Fitting a minibinder to a TlpA disulfide reductase

An exposed tryptophan, a proline, two methionines and several backbone groups available for hydrogen bonding pose a double problem: a binder has to cover nonpolar surface without stranding polar atoms away from water. This site belongs to a TlpA family protein disulfide reductase from Brevibacillus, and the sequence here may represent one domain of it.

Target sequence: MKKLLLAVLVLAGSGIAVWEKPQPSAPVVADVQKPEVGFVAPHFTLTGLDNQTYKVEGKRDKPLLLNFWASWCGPCRMEAPDLQKIYEKYGGQIDMYGVNVTSSDSPEAAQAFVQSYKLTFPIPMDVSGSVANRYLVQAFPTTYLIDAQGIVRKKIIGMIDAKTLELELRQLQKEEK

Starting minibinder, 77 residues: DERRYVSAFQSPPRQIDGRLYAVEAYLDEDGDVEAIVYVIDKDEFGRPRRLRRVRGLDPELREFVREAIERFRRIVQ

Co-folded model of the target and the binder:
């Protein structure tokens, strides 16, 4: 039961392969919120480690990179320096939220992680886990690229290096024009 | 880079017999997958820590590891 999962099981009716991408992915008029490419990114409001409020609520001035992480996550630690490097280079052109899934972590551990890796981008705290749940986060880290219209343009599961992420961000910015 | 991993993730934690476990999966550039299971515990200050690699997996942990590896392989393919 493999890449056909979606497939899989797919056994799925009309013999459609598991990769579902060629179908129209444009958002529907009803402003449907889903954590999937082509849909409105699910809305949320969270308090950050700095006690400031961070929101996703549709249109924004700059594209957004959302990264879901936990302090005990080894791949998240391996990725953190690359995220910081990208933020230092692109932070004037994109927003970056490092959403800590605090429901399975703690504010103290999240703060220690941020200090240890000298992260300077916002760290919203998902204390209840409801945001990670709405984004269907099934692995850490998981990264979403959201354009200025609030539409999910990319979902990346697992760690990603700075070079690859930079290419994705450049592509995102070109598509915004 | 001492380890040339092209992808890695951690599965959502799962509670098994009262303890919380997680699996980290790593894909190297040769296409080989390595998985490490560990206990998520908290120190006296409430900070989560990765205590150790768990050895001698019982059947339920083996199945959890197998499931995590299968999920990871689907994601990276």
């Amino acid at each position: 039961m493999k890449k056909l999962l979606l497939a899989v099981l797919v056994l799925a009716g009309s013999g459609i392969a598991v990769w579902e991408k060629p179908q129209p992915s444009a958002p529907v008029v009803a402003d449907v919120q889903k954590p999937e490419v082509g849909f409105v990114a699910p809305h949320f409001t969270l308090t950050g480690l700095d006690n400031q409020t961070y929101k996703v609520e549709g249109k924004r001035d700059k594209p957004l990179l959302l990264n879901f992480w936990a302090s005990w996550c080894g791949p998240c630690r391996m990725e953190a320096p690359d995220l910081q490097k990208i933020y230092e280079k692109y932070g004037g052109q994109i927003d970056m939220y490092g959403v800590n899934v605090t429901s399975s972590d703690s504010p103290e551990a999240a703060q220690a992680f941020v200090q240890s890796y000298k992260l300077t981008f916002p760290i919203p705290m998902d204390v209840s886990g409801s945001v990670a749940n709405r984004y269907l986060v099934q692995a850490f880290p998981t990264t979403y690229l959201i354009d200025a219209q609030g539409i999910v343009r990319k979902k990346i599961i697992g760690m990603i290096d700075a070079k690859t992420l930079e290419l994705e961000l450049r592509q995102l910015q070109k598509e915004e024009k | 880079d001492e380890r040339r991993y092209v992808s890695a993730f951690q599965s959502p934690p799962r509670q098994i017999d009262g303890r919380l476990y997680a699996v980290e999966a790593y894909l190297d550039e040769d296409g080989d997958v390595e998985a490490i299971v560990y206990v998520i515990d908290k120190d006296e200050f409430g900070r989560p820590r990765r205590l150790r690699r768990v050895r001698g997996l019982d059947p339920e942990l083996r199945e959890f590891v197998r499931e995590a590896i299968e999920r990871f392989r689907r994601i990276v393919q």

All structures and effects on binding come from computer modelling, not from measurement.

At the start, the binder's first strand makes backbone hydrogen bonds from Ala8 to target Met159 and from Gln10 to target Phe140. Binder Gln10, Pro13, Ile40 and Pro48 gather around target Trp72, while binder Tyr5, Glu24 and Tyr26 share the patch formed by target Gly74, Pro75 and Met78. On the binder's helix, Ile75 meets target Ile157. Each step applies several swaps at once to the best design so far, so its outcome belongs to the whole group.

Step 1 makes A8M + P12S + E24N + R50Q, and computed binding goes down sharply. Beforehand, binder Ala8 rests against target Pro75 and Met159, binder Pro12 touches target Gln138, and binder Glu24 hydrogen bonds to the backbone of target Gly74. Replacing binder Arg50 removes a like charge near target Arg77, which sounds attractive. The variant cannot be placed reliably on the target, however, so there are no new contacts to explain the loss. The starting design stays.

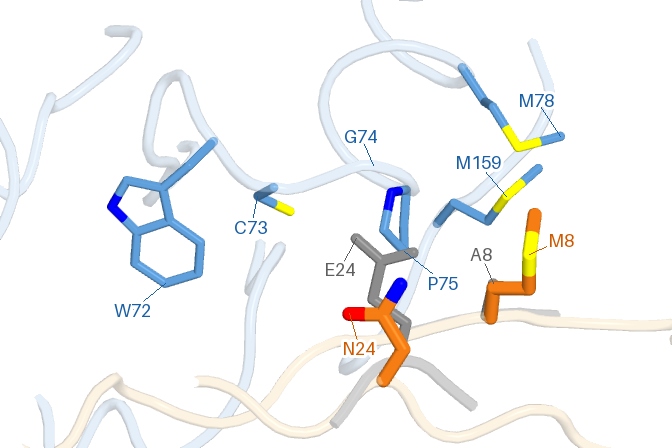
A8M and E24N are shown near target Gly74, Pro75 and Met159, with old side chains in gray, new ones in orange and target residues in blue. Dashes in these pictures mark polar contacts in a single prediction; the discussion ignores those that don't recur across predictions.

Step 2, F9A + E24T + R50E, is predicted to be neutral. Binder Phe9 lies against target Ala139, whereas alanine only grazes that area. Binder Thr24 still touches target Pro75 but lacks the hydrogen bond, and the binder shifts, taking its Tyr5 and Tyr26 off the target. Relief of the repulsion from target Arg77 may offset these losses. The swaps are not kept.

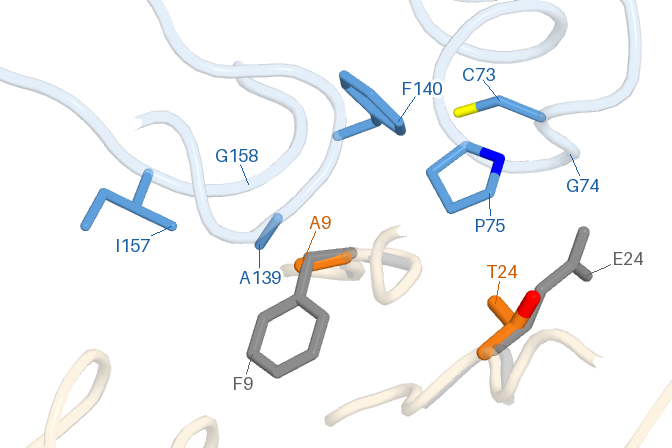
F9A and E24T appear with target Gly74, Pro75, Ala139 and Phe140.

With Y5F + R71L, step 3 is expected to give a much stronger binder. The pose shifts, but binder Phe5 meets target Met78 as tyrosine does, and neither arginine nor leucine at binder position 71 has a lasting target contact. Dropping the hydroxyl may suit the nonpolar methionine, though the contacts alone do not explain so large a gain. Both swaps carry forward.

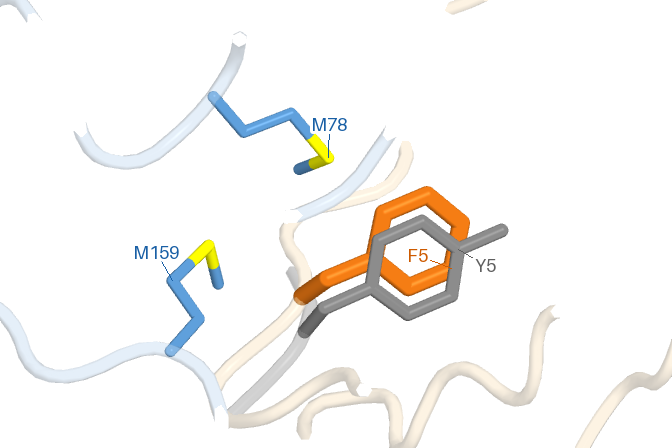
Y5F is shown beside target Met78 and Met159.

Step 4 tries F5R + V6P, which is predicted to destabilize the complex greatly. Binder Arg5 lies against target Met159 instead of Met78, and binder Tyr26 also loses that methionine. Binder Glu24 gives up its hydrogen bond to target Gly74, although binder Gln10 gains one there. Binder Pro6, like valine, only skims the target, but proline lacks a backbone NH and may distort the first strand. The step 3 design stays.

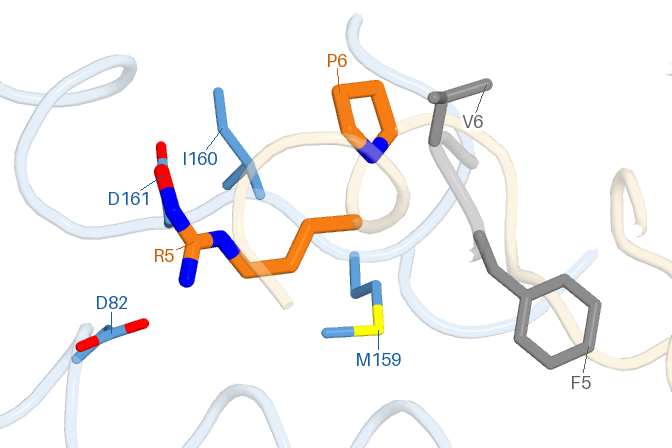
F5R and V6P appear near target Asp82, Met159 and Asp161, with the old binder laid onto the new pose.

In step 5, F5Y + Y26W + P48F, computed binding goes down. The larger rings reach further: binder Trp26 adds target Gly74 and Met159, and binder Phe48 adds target Asp105. Yet the restored binder Tyr5 leaves target Met78, and binder Arg50 again approaches target Arg77. Wider coverage apparently does not make up for these changes, and the swaps are dropped.

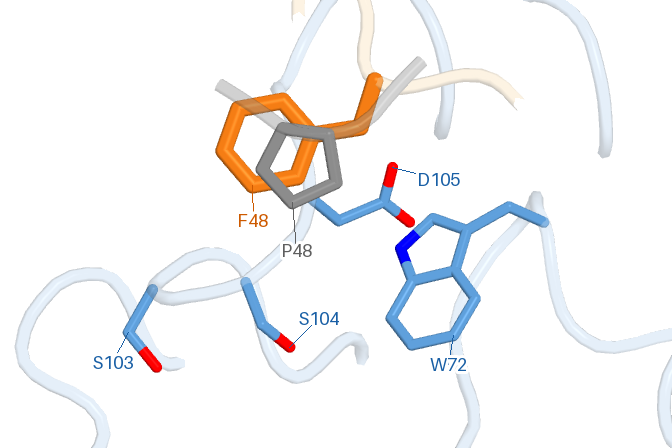
P48F is shown with target Trp72, Ser104 and Asp105.

The step 6 variant, E24Q + I40R + I75L, is expected to be a weaker binder. Binder Gln24 keeps target Pro75 but loses the hydrogen bond to Gly74. Binder Arg40 lies more fully against target Trp72 than isoleucine does, while binder Pro48 loses that ring and binder Phe5 loses target Met78. Binder Leu75 still meets target Ile157, so the cost may lie in those lost contacts. Nothing is kept.

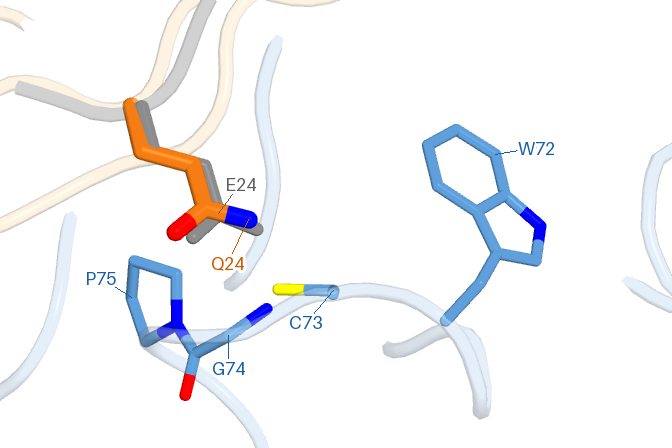
E24Q appears beside target Trp72, Cys73, Gly74 and Pro75.

Step 7 brings Q10L + P12A + I75V and is predicted to be beneficial. Binder Leu10 keeps the backbone bond to target Phe140 and offers target Trp72 and Cys73 a hydrocarbon in place of a polar amide, plausibly a better match. Binder Ala12 gains a backbone hydrogen bond with target Gln138, perhaps because alanine has the NH and flexibility that proline lacks. Binder Val75 stays on target Ile157.

As the pose adjusts, binder Phe9 also reaches target Ile157, and binder Leu71 meets target Gln138. The gain comes even though binder Glu24 loses its hydrogen bond and binder Tyr26 leaves target Met78. This becomes the best design so far.

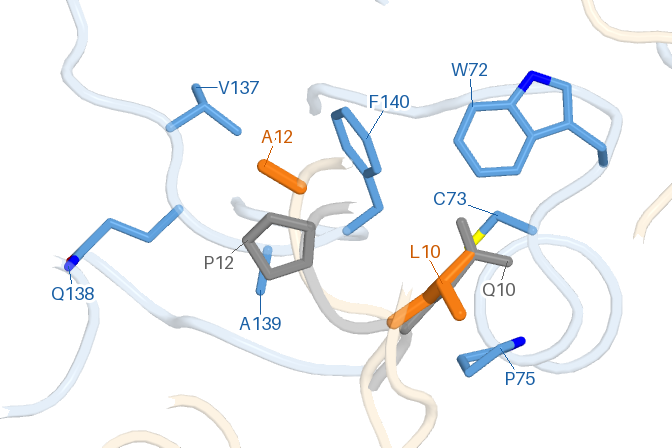
Q10L and P12A are shown with target Trp72, Cys73, Gln138 and Phe140.

For step 8, R4V + S11L + E24L + R66H, computed binding falls steeply. The binder shifts, and its position 4 goes from brushing target Met78 to brushing target Lys154 through Ile157. Binder position 11 remains marginal, position 66 remains out of contact, and Leu24 touches target Pro75 as glutamate does. These modest changes leave the size of the loss unexplained. The step 7 design stays.

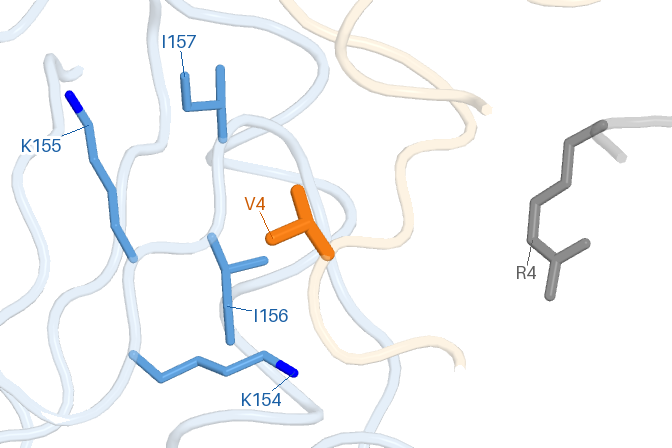
R4V appears near target Lys154 through Ile157, with the old binder laid onto the new pose.

Step 9, A8M + E24R + L71I, is predicted to be strongly deleterious. Binder Met8 retains alanine's contacts and backbone bond, and binder Ile71 stays on target Gln138. The clearest change is that binder Arg24 no longer holds target Pro75. A long cation may be poorly suited beside the backbone NH of target Gly74, though crowding by the new methionine could also contribute. The swaps are dropped.

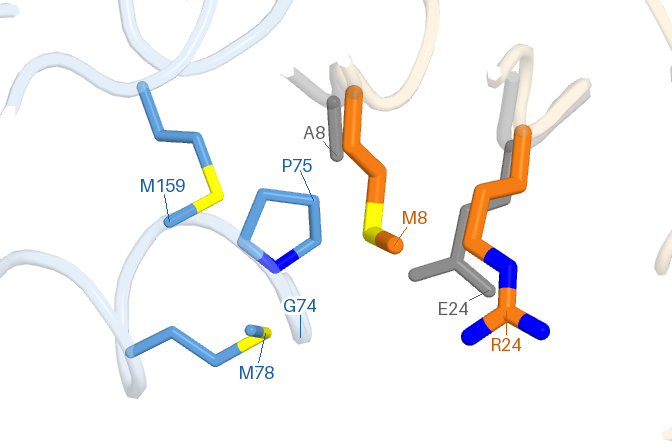
A8M and E24R are shown with target Gly74, Pro75, Met78 and Met159.

Step 10 combines V6P + L10Q + I40V and is expected to yield a weaker binder. Binder Gln10 has the same partners as leucine but returns a polar amide to target Trp72 and Cys73, where shedding water may be costly. The shorter binder Val40 loses that tryptophan as binder Ala22 gains it, and binder Pro6 adds only glancing contacts. Nothing carries forward.

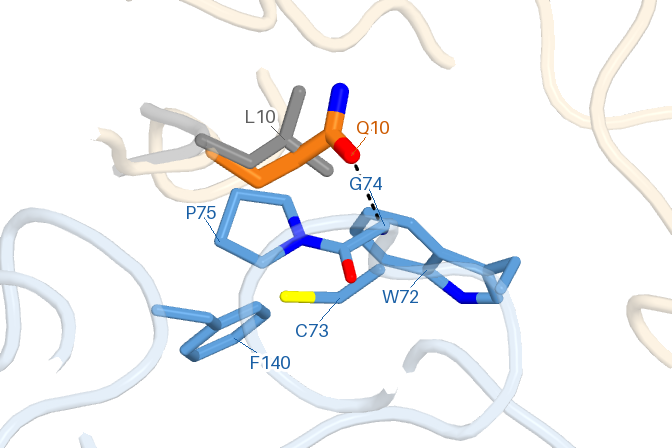
L10Q appears among target Trp72, Cys73 and Phe140.

L10Y + E24W, in step 11, is predicted to destabilize the complex. Binder Tyr10 keeps leucine's partners and joins binder Trp24 against target Pro75. The pose shifts, and binder Ala8 loses target Pro75 and Met159, including its backbone hydrogen bond. Two bulky rings may be levering that part of the strand away. The step 7 design remains.

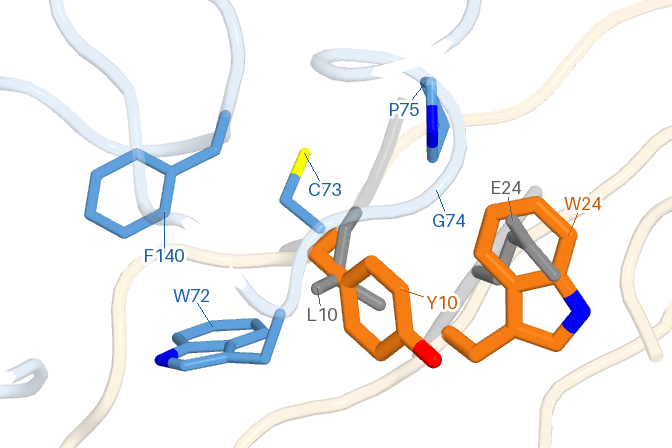
L10Y and E24W are shown with target Trp72, Cys73, Pro75 and Phe140.

Step 12 makes R14Y + I40V + L51I + E67A, and computed binding goes up. Binder positions 14 and 67 have no lasting target contact before or after. Around target Trp72, binder Val40 holds on this time and Ala22 joins it, while Ile51 and Pro13 let go. In the shifted pose, binder Pro13 meets target Ser104 and binder Glu24 regains its bond to target Gly74. The benefit may therefore come indirectly, from how the binder sits. Notice that I40V also occurs in step 10, with different companions and the opposite outcome. All four swaps are kept.

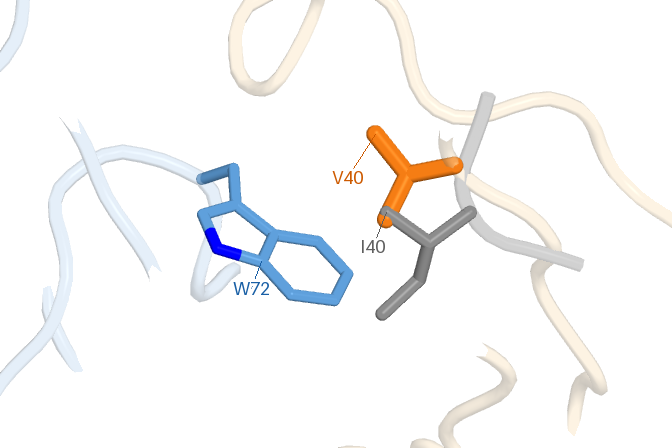
I40V is shown beside target Trp72.

The swaps of step 13, L10V + P13D, are predicted to be severely deleterious. Beforehand, binder Leu10 covers target Trp72 and Cys73, and binder Pro13 touches target Ser104 and Phe140. Valine has less reach, and aspartate would bring charge near an aromatic ring, but these are guesses because the variant has no dependable modelled position. The step 12 design stays.

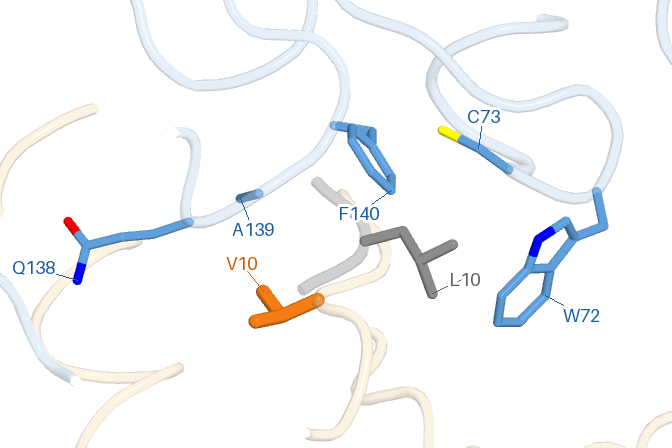
L10V appears near target Trp72, Cys73 and Phe140, with the variant laid onto the earlier design's pose.

Step 14 tests V6P + L10Q + S11T, and the result is expected to be a much weaker binder. Binder Pro6 now rests on target Gly158 and Met159, while binder Thr11 stays peripheral. Binder Gln10 hydrogen bonds to target Gly74 as binder Glu24 loses that bond. The shift also separates binder Tyr26 from target Pro75 and binder Phe45 from target Ser104, so the new contacts seem to come at the expense of existing ones. The swaps are dropped.

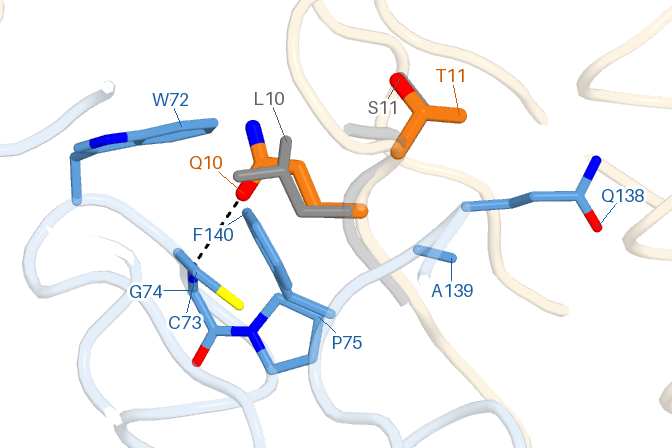
L10Q and S11T are shown with target Trp72, Gly74, Gln138 and Phe140.

In step 15, A22L + P48A + L71F + V75Q is predicted to destabilize the complex greatly. Target Trp72 loses much of its cover: binder Leu22 only grazes it, and binder Ala48 and Val40 fall out of contact, although Ile51 arrives. Binder Phe71 engages target Gln138 less than leucine does, and target Ile157 now meets the binder's polar Gln75 while losing its Phe9. A new hydrogen bond from binder Ser7 to target Met159 apparently cannot compensate. Nothing is kept.

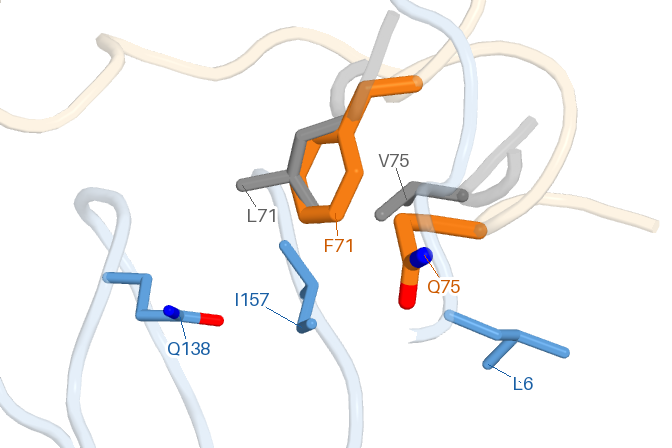
L71F and V75Q appear with target Gln138 and Ile157.

With L10Q + R49E in step 16, computed binding goes far down. Binder Gln10 again keeps leucine's contacts, and binder position 49 has no lasting contact in either form. Elsewhere, binder Pro13 loses target Ser104, and binder Phe45 loses target Ser104 and Asp105. The amide may be costly, and the charge reversal may disturb the binder loop near that aspartate, but the effects cannot be separated. The swaps are dropped.

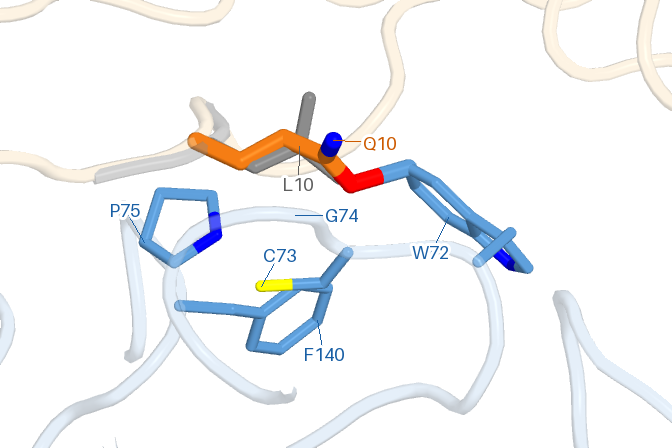
L10Q is shown with target Trp72, Cys73, Pro75 and Phe140.

The best design overall is that of step 12, which is expected to be a much stronger binder than the start and has a confidently predicted interface. It carries Y5F + Q10L + P12A + R14Y + I40V + L51I + E67A + R71L + I75V.

Final sequence: DERRFVSAFLSAPYQIDGRLYAVEAYLDEDGDVEAIVYVVDKDEFGRPRRIRRVRGLDPELREFVRAAIELFRRVVQ

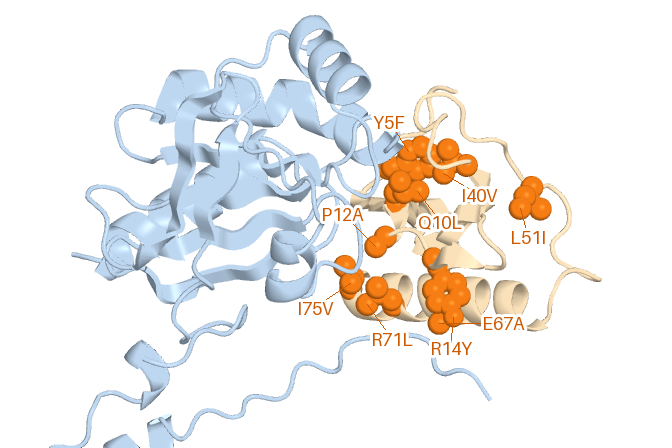
The whole final complex is shown with the target in pale blue, the binder in pale orange and side chains that differ from the start as orange spheres.

The predictions favor a binder whose backbone at positions 8, 10 and 12 hydrogen bonds to target Met159, Phe140 and Gln138, with nonpolar side chains around it. Since no swap is tested alone, individual preferences are inferences. Alanine suits binder positions 8 and 12, and leucine suits position 10, where every variant replacing it with glutamine, tyrosine or valine fares worse. Phenylalanine is favored at binder position 5, against target Met78. Glutamate suits binder position 24, beside target Gly74 and Pro75, although its hydrogen bond comes and goes and threonine is tolerated in one combination.

Around that core, the favored design covers target Trp72 with binder Leu10, Ala22, Val40, Phe45 and Pro48, target Ile157 with binder Phe9 and Val75, and target Gln138 with binder Leu71. The predictions disfavor combinations that put proline at binder position 6, methionine at 8, charge at 5, 13 or 40, or glutamine at 75. They also discourage adding bulk simply to touch more surface, and favor close-fitting side chains that leave the backbone pairing intact.